Researcher: What surface does this minibinder cover on its target, an ASCH domain-containing protein from Segatella?

The target sequence: MITVEDIQIKVYQLLKEKLKAVKLTGSVGYTRHDFTKEDVIILSKGSEGSSDLCAGSIVVNIHVPDIKRKKKDGSILYDINFPRLMEIRTATIEALNSYYNAEEGYNWVISHLDPATKEQDKDEHFFPVYLEIYIRHNK

The starting binder: DKELIRLWDRFMKEQHELEQEYRNKLRARRKKKGKKFLDEEEIEEFRKFAEKYRREFRKFFRKLLRLRRAR

The predicted pose of the binder on its target:
Amino acid sequence: MITVEDIQIKVYQLLKEKLKAVKLTGSVGYTRHDFTKEDVIILSKGSEGSSDLCAGSIVVNIHVPDIKRKKKDGSILYDINFPRLMEIRTATIEALNSYYNAEEGYNWVISHLDPATKEQDKDEHFFPVYLEIYIRHNK
Amino acid sequence: DKELIRLWDRFMKEQHELEQEYRNKLRARRKKKGKKFLDEEEIEEFRKFAEKYRREFRKFFRKLLRLRRAR
Repeated sequence: MITVEDIQIKVYQLLKEKLKAVKLTGSVGYTRHDFTKEDVIILSKGSEGSSDLCAGSIVVNIHVPDIKRKKKDGSILYDINFPRLMEIRTATIEALNSYYNAEEGYNWVISHLDPATKEQDKDEHFFPVYLEIYIRHNK
Repeated sequence: DKELIRLWDRFMKEQHELEQEYRNKLRARRKKKGKKFLDEEEIEEFRKFAEKYRREFRKFFRKLLRLRRAR
């Protein structure tokens, strides 16, 4: 039976190819290295089920740094870069068509989309894109 | 279990066709309007489609689990 982590690698490969035209300032990956960059991060949320049938989830987080603006009093204002977030999210949604691998016995679907979320300790926002994964035992 | 594989393949074929039809309409609309990204209205439409699609998958998966326990 294929694992959610094996499927996570497939999602990574697909997004790395499909998001080339978006020209991220950072990368498609599993962890972040530079919080001043645009990153698309793929996280496994684990799986649950039997030896025959398993369900899991993957989250794709689209991170975009805020727009930095200096106010008249010298303080710094950080605004959401909504157009850039939407551009990358659209490309990500289009890249993540429902997928079915009959030979390996799994599929994924986009299960929902959350609104843009501010990172508490960083000057950025992110869009989470949720995938539900279903895996069957191959006999 | 060949029966489980057959049921899964049939379900996936039906659901994939529905999704492809929906996504093709969405792409055509964006191309016709010259838009570079999905706006919030289009995202809300997609979210509703995704919820319905997820609900069908979960219902199907629960049905498979019941059939496995009965055997």

Modeller: It covers several strands, their adjoining loops and a helix, using two helices and the loop between them. All structures and binding outcomes here are computed estimates, and none has been measured. Each mutant is compared with the working design, the best so far.

Researcher: Briefly, what does Phe61Tyr, in the binder's second helix, do to binding?

Modeller: It impairs predicted binding. Phe61 rests against target Leu53, Cys54, Ala55 and Tyr134. Tyrosine keeps those neighbours and adds hydrogen bonds to the target backbone, but binder Leu4, Asp9 and Phe37 lose contacts elsewhere, which may outweigh the gain. Phe61 stays.

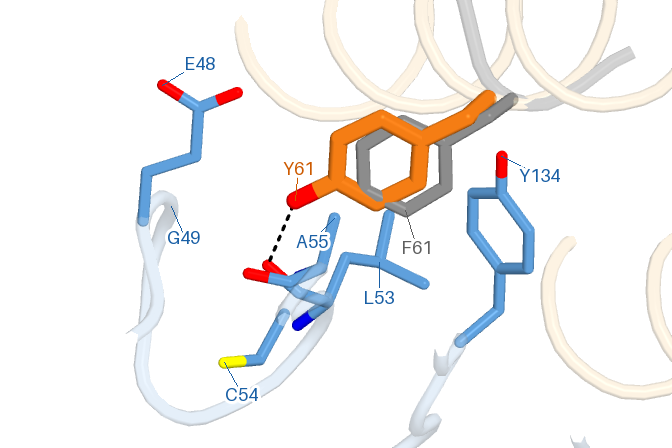
Phe61Tyr, with the old side chain gray, the new one orange and target residues, including Leu53, Ala55 and Tyr134, blue. Throughout, dashed lines are the polar contacts of just the one model drawn; a bond that most other predictions lack is treated as absent in the text.

Researcher: Does it bind better with Arg30Glu in the first helix and Phe37Leu in the loop?

Modeller: No, it is predicted to bind far worse. Arg30 forms a salt bridge with target Glu94, and Phe37 lies against target Met86 and Thr90. The mutant cannot be placed reliably, so its contacts are unknown. Charge repulsion and a smaller hydrophobic side chain could both contribute.

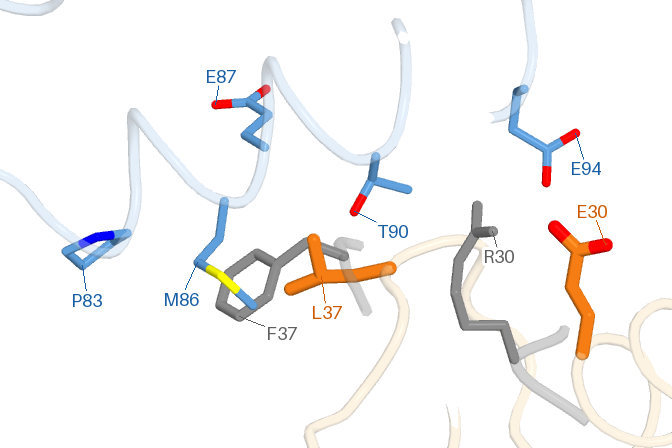
Arg30Glu and Phe37Leu with target Met86, Thr90 and Glu94.

Researcher: If I introduce Ile5Val in the first helix and Tyr53Arg in the second, does binding go down?

Modeller: Yes, predicted binding drops sharply. Ile5 leans on target Arg136 and Tyr53 on target Val109, but the mutant has no dependable bound structure. Trimming one contact or putting a charge beside valine might be responsible; the pair doesn't separate them.

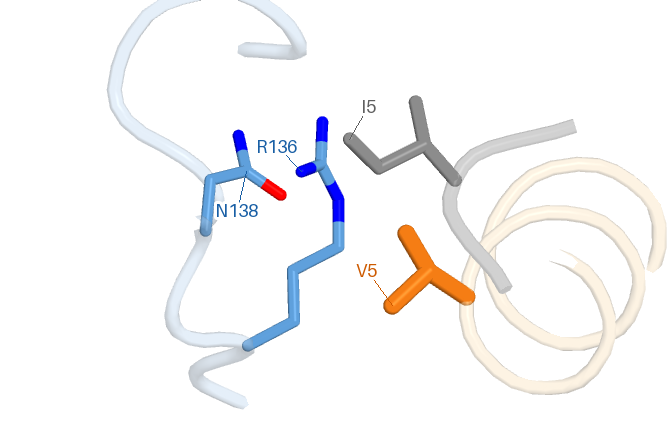
Ile5Val with target Arg136 and Asn138.

Researcher: What about Arg23Glu in the first helix with Arg47Asn in the second?

Modeller: Together they impair modelled binding. Arg23 hydrogen-bonds to target Asn97 and the backbone of Ile93 and Leu96. Glutamate, which cannot donate such bonds, merely touches Asn97. Asn47 preserves arginine's bond to the target's Leu113 backbone, so position 23 seems the likelier cause, though it isn't tested alone. The starting binder remains the working design.

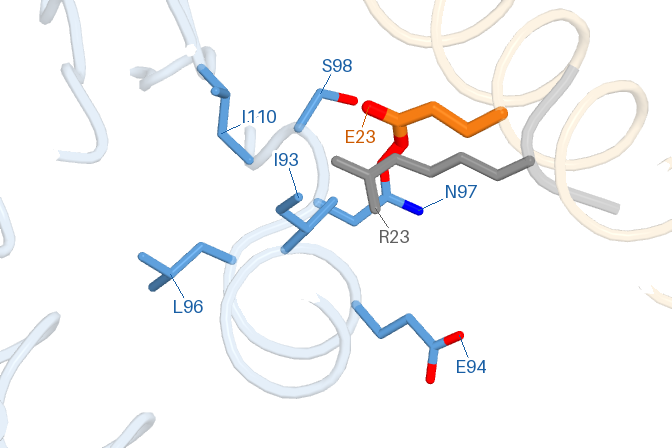
Arg23Glu with target Ile93, Leu96 and Asn97.

Researcher: Is binding better with Met12Phe, in the first helix?

Modeller: Yes, it is predicted to be better. Methionine contacts target Tyr100 and Asn107, and phenylalanine also reaches Tyr134, plausibly filling the space between the tyrosines more completely. Farther along, binder Arg23 gains contact with target Ile93, and binder Arg27 a salt bridge with target Glu94. This becomes the working design.

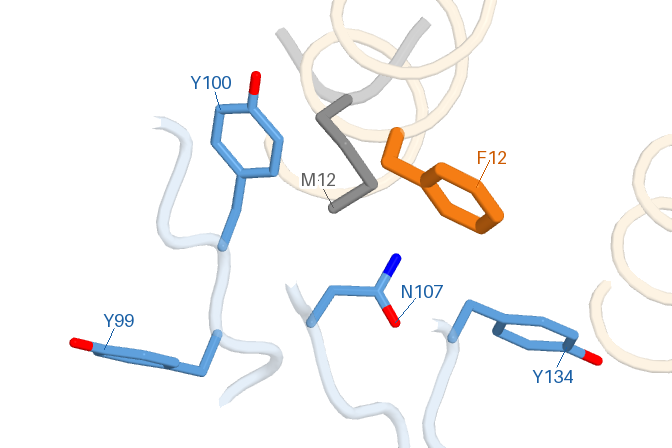
Met12Phe with target Tyr100, Asn107 and Tyr134.

Researcher: If I then make Phe12Asn, plus Phe57His in the second helix, does binding fall?

Modeller: No, predicted binding holds steady. Asn12 gives up target Tyr134 but keeps Tyr100 and hydrogen-bonds to Asn107, perhaps compensating for the missing ring. His57 lies against target Val109 and Tyr134, as phenylalanine does. With no clear gain, both phenylalanines stay.

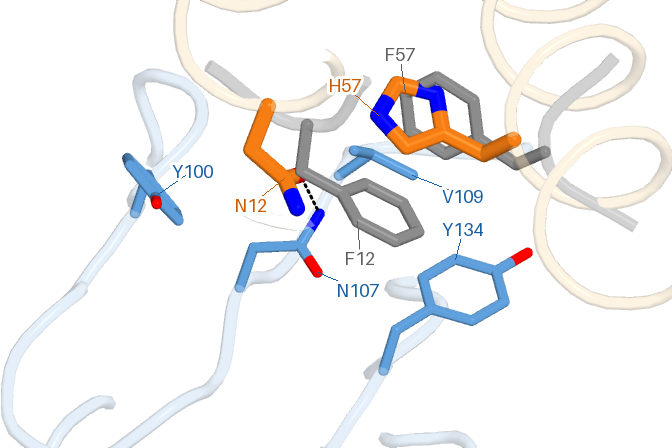
Phe12Asn and Phe57His with target Tyr100, Asn107, Val109 and Tyr134.

Researcher: How do Lys36Leu in the loop and Arg47Glu in the second helix affect binding?

Modeller: They impair it severely in the prediction. Either residue at binder position 36 only grazes target Thr90. Arg47 touches target His112 and bonds to the Leu113 backbone, whereas glutamate hardly reaches Leu113. Binder Phe57 also loses target Val109. The lost backbone bond is a plausible cause, but neither substitution is isolated.

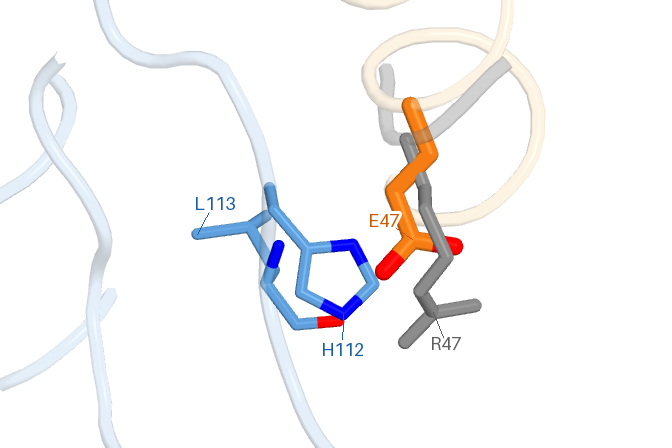
Arg47Glu with target His112 and Leu113.

Researcher: Does it bind better with Glu19Gln in the first helix and Leu38Ala in the loop?

Modeller: No, computed binding is far worse. Glu19 hydrogen-bonds to the backbone of target Ser98. Leu38 covers target Thr90 and Ile93, and its own backbone bonds to Thr90. Alanine would probably sacrifice much of that cover, but the mutant's placement is too uncertain to show what either substitution does.

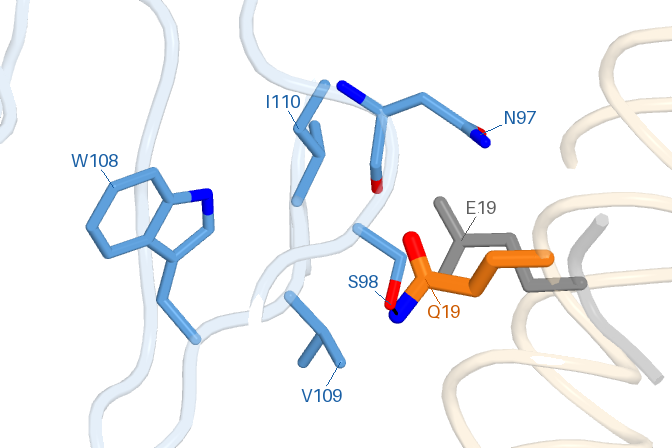
Glu19Gln with target Asn97, Ser98 and Val109.

Researcher: With Phe12 now in the binder, does Phe61Tyr lower binding?

Modeller: Yes, predicted binding drops. Here tyrosine retains target Leu53 but loses Cys54, Ala55 and Tyr134, and makes no backbone hydrogen bonds. The second helix also loses contact with target Val109 and Ser111. Despite gains elsewhere, the hydroxyl seems to disturb how that helix sits. The working design is unchanged.

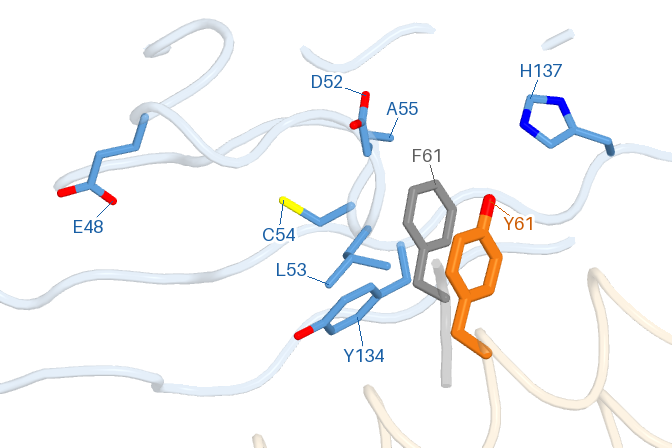
Phe61Tyr with target Leu53, Cys54, Ala55 and Tyr134.

Researcher: And the effect of Arg23Phe in the first helix with Arg68Glu, late in the second?

Modeller: They improve predicted binding. Phe23 trades arginine's hydrogen bonds for a ring lying against target Ile93, Glu94 and Asn97. Glu68 replaces a salt bridge to target Asp52 with a nearby like charge, normally unfavorable, but hydrogen-bonds to target Ser50 and touches Leu53. The new contacts apparently outweigh the losses, though neither substitution can take sole credit. Both are carried forward.

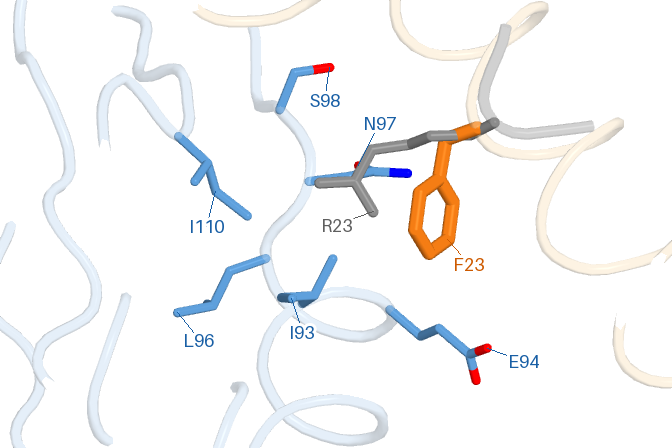
Arg23Phe with target Ile93, Glu94 and Asn97.

Researcher: Is binding better with Phe57Glu, in the second helix?

Modeller: No, it is expected to be far worse. Phe57 covers target Val109 and Tyr134, and no trustworthy complex emerges with glutamate. Burying a charge against those side chains is probably costly, whereas histidine, tolerated in the earlier pair, still offers a largely uncharged ring.

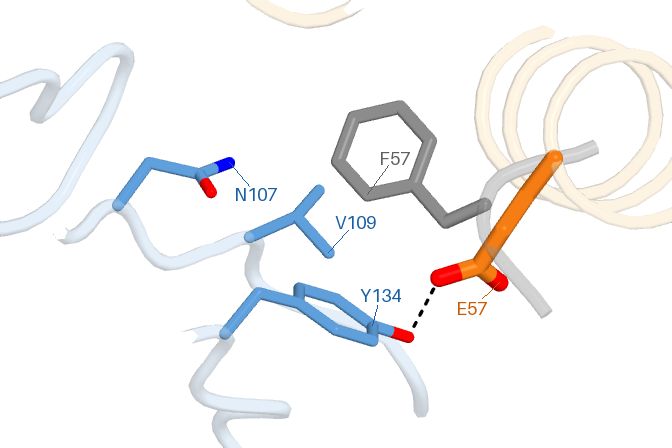
Phe57Glu with target Asn107, Val109 and Tyr134.

Researcher: If I introduce Ile43Val, early in the second helix, does binding go down?

Modeller: Yes, modelled binding drops. Isoleucine spans target Arg89 and Leu113, while valine, a carbon smaller, reaches only Arg89. The extra reach appears to matter, and Ile43 stays.

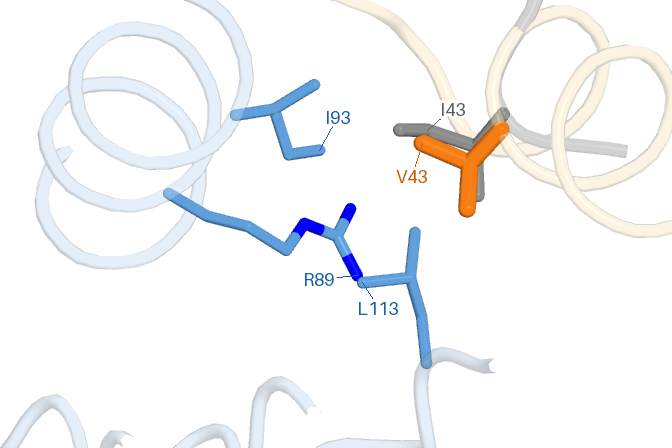
Ile43Val with target Arg89, Ile93 and Leu113.

Researcher: Back in the first helix, what does Phe12Asp do?

Modeller: It greatly impairs predicted binding. Aspartate keeps target Tyr100 and Asn107 but loses Tyr134. Asparagine loses it too, in a pair that holds steady, so the missing ring is unlikely to be the whole reason. Aspartate also brings a charge and lacks asparagine's hydrogen bond to Asn107.

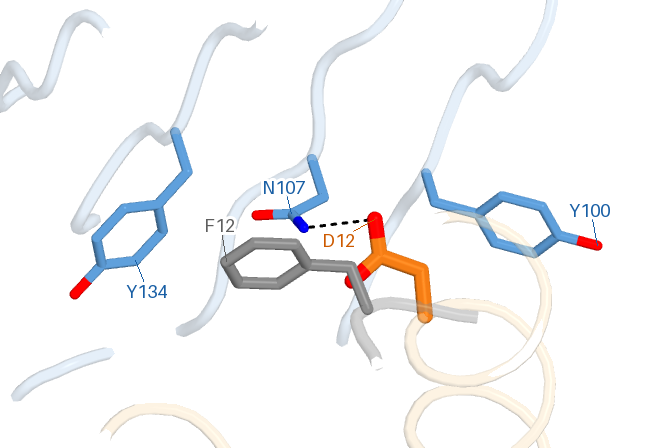
Phe12Asp with target Tyr100, Asn107 and Tyr134.

Researcher: Does it bind better with Ile5Glu, near the start of that helix?

Modeller: No, far worse, by prediction. Glutamate keeps isoleucine's contact with target Arg136 and even adds a salt bridge, so the local contacts don't explain the result. Binder Leu4, Phe23 and Phe37 lose contacts elsewhere, which may contribute. Ile5 stays.

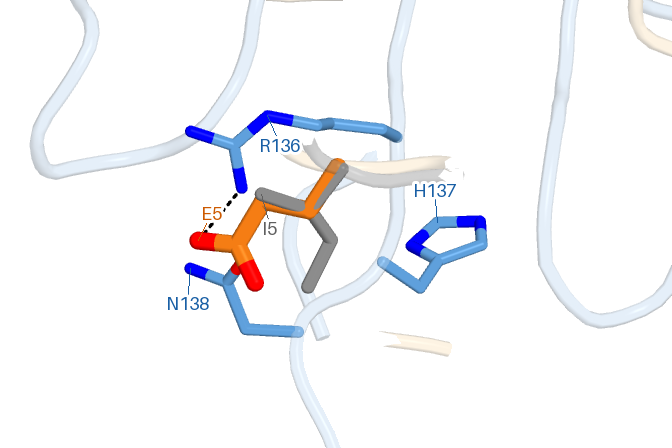
Ile5Glu with target Arg136, His137 and Asn138.

Researcher: If I put Glu19Thr and Gln20Met in the middle of the first helix, does binding fall?

Modeller: No, predicted binding goes up. Glu19 and Gln20 both hydrogen-bond to target Ser98, and Gln20 also to target Asn97. Their replacements rest against the same residues without those bonds, while binder Phe23 gains target Ile110 and binder Ala50 regains target Ser111. Close fit may matter more here than polar bonds that compete with water. The pair joins the working design, with the credit undivided.

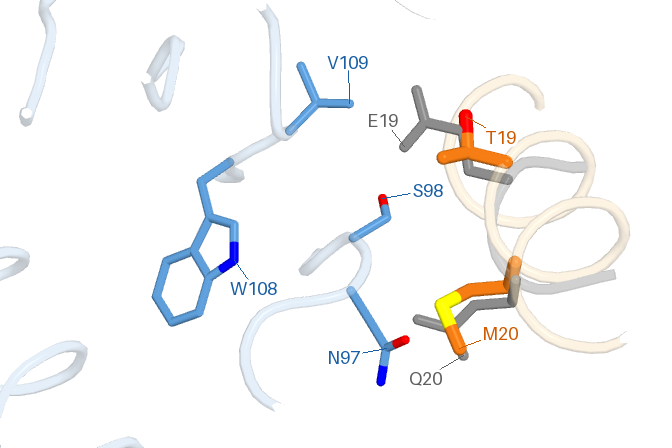
Glu19Thr and Gln20Met with target Asn97, Ser98 and Val109.

Researcher: What does Phe61Tyr do to this working design?

Modeller: It has essentially no predicted effect. Tyrosine keeps phenylalanine's neighbours and hydrogen-bonds to the backbone of target Leu53 and Ala55. Nothing is lost elsewhere this time, which may be why it is tolerated, but the added bonds bring no clear benefit. Phe61 stays.

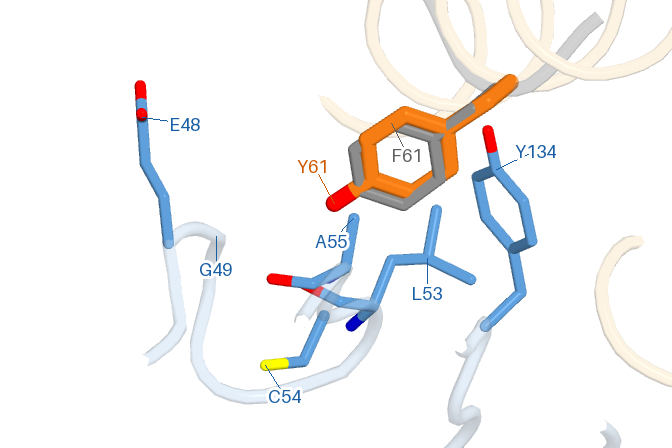
Phe61Tyr with target Leu53, Cys54, Ala55 and Tyr134.

Researcher: Is binding better with Tyr53Val, in the binder's second helix?

Modeller: No, computed binding is far worse. In this working design, Tyr53 has no consistent target contact. Valine touches target Val109, but the binder shifts, and its Trp8 loses target Tyr100, Gly105 and Tyr106. The tyrosine may support the binder's shape or seating, which would also fit the mutant containing Tyr53Arg.

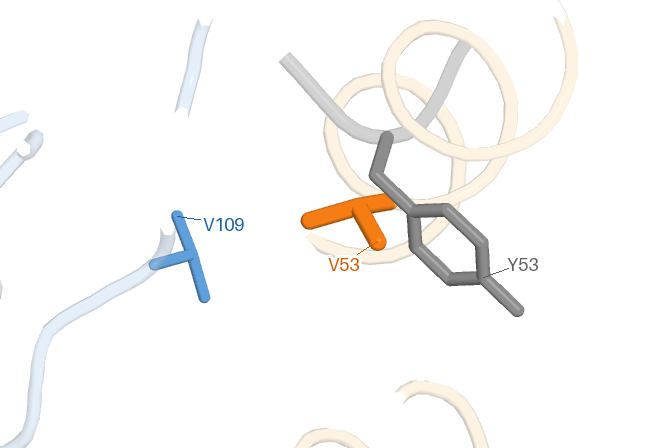
Tyr53Val with target Val109.

Researcher: Which design comes out best overall?

Modeller: The one carrying Met12Phe, Glu19Thr, Gln20Met, Arg23Phe and Arg68Glu. Its predicted binding is far better than the starting binder's, and its interface is modelled with confidence.

Its sequence: DKELIRLWDRFFKEQHELTMEYFNKLRARRKKKGKKFLDEEEIEEFRKFAEKYRREFRKFFRKLLRLERAR

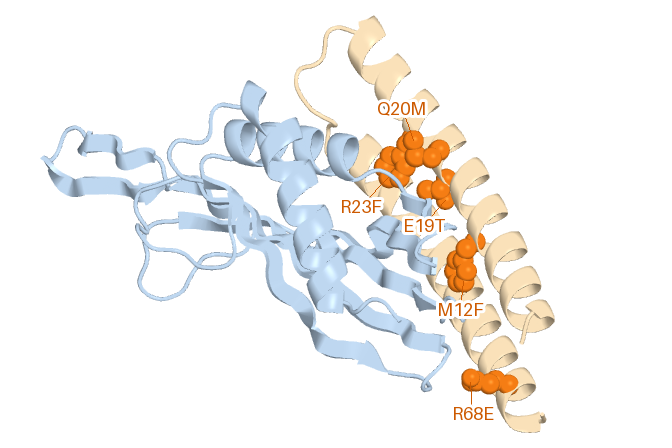
The whole final complex, with the target pale blue, the binder pale orange and side chains that differ from the start as orange spheres.

Researcher: So what does this target want from a binder?

Modeller: The predictions favor uncharged, mostly aromatic side chains around target Tyr134: binder Trp8 and Phe12 toward target Tyr100, Phe57 toward target Val109, and Phe61 toward target Leu53. Phe12 is the only improvement isolated as a single substitution, although Asn12 paired with His57 does about as well.

Around target Ile93, Asn97 and Ser98, they favor close contact from binder Thr19, Met20 and Phe23, the last introduced together with Glu68 near target Ser50. They also favor keeping isoleucine at binder positions 5 and 43 and tyrosine at 53. Paired substitutions suggest, less firmly, keeping the binder's hydrophobic Phe37 and Leu38, Arg30 for its salt bridge and Arg47 for its hydrogen bond to the target backbone.

They argue against acidic side chains at binder positions 5, 12 and 57, and possibly 23, 30 and 47, and against shrinking 43 or 53 to valine. Tyrosine at 61 is neutral at best: on this surface, an extra hydrogen bond or salt bridge does not by itself mean better predicted binding.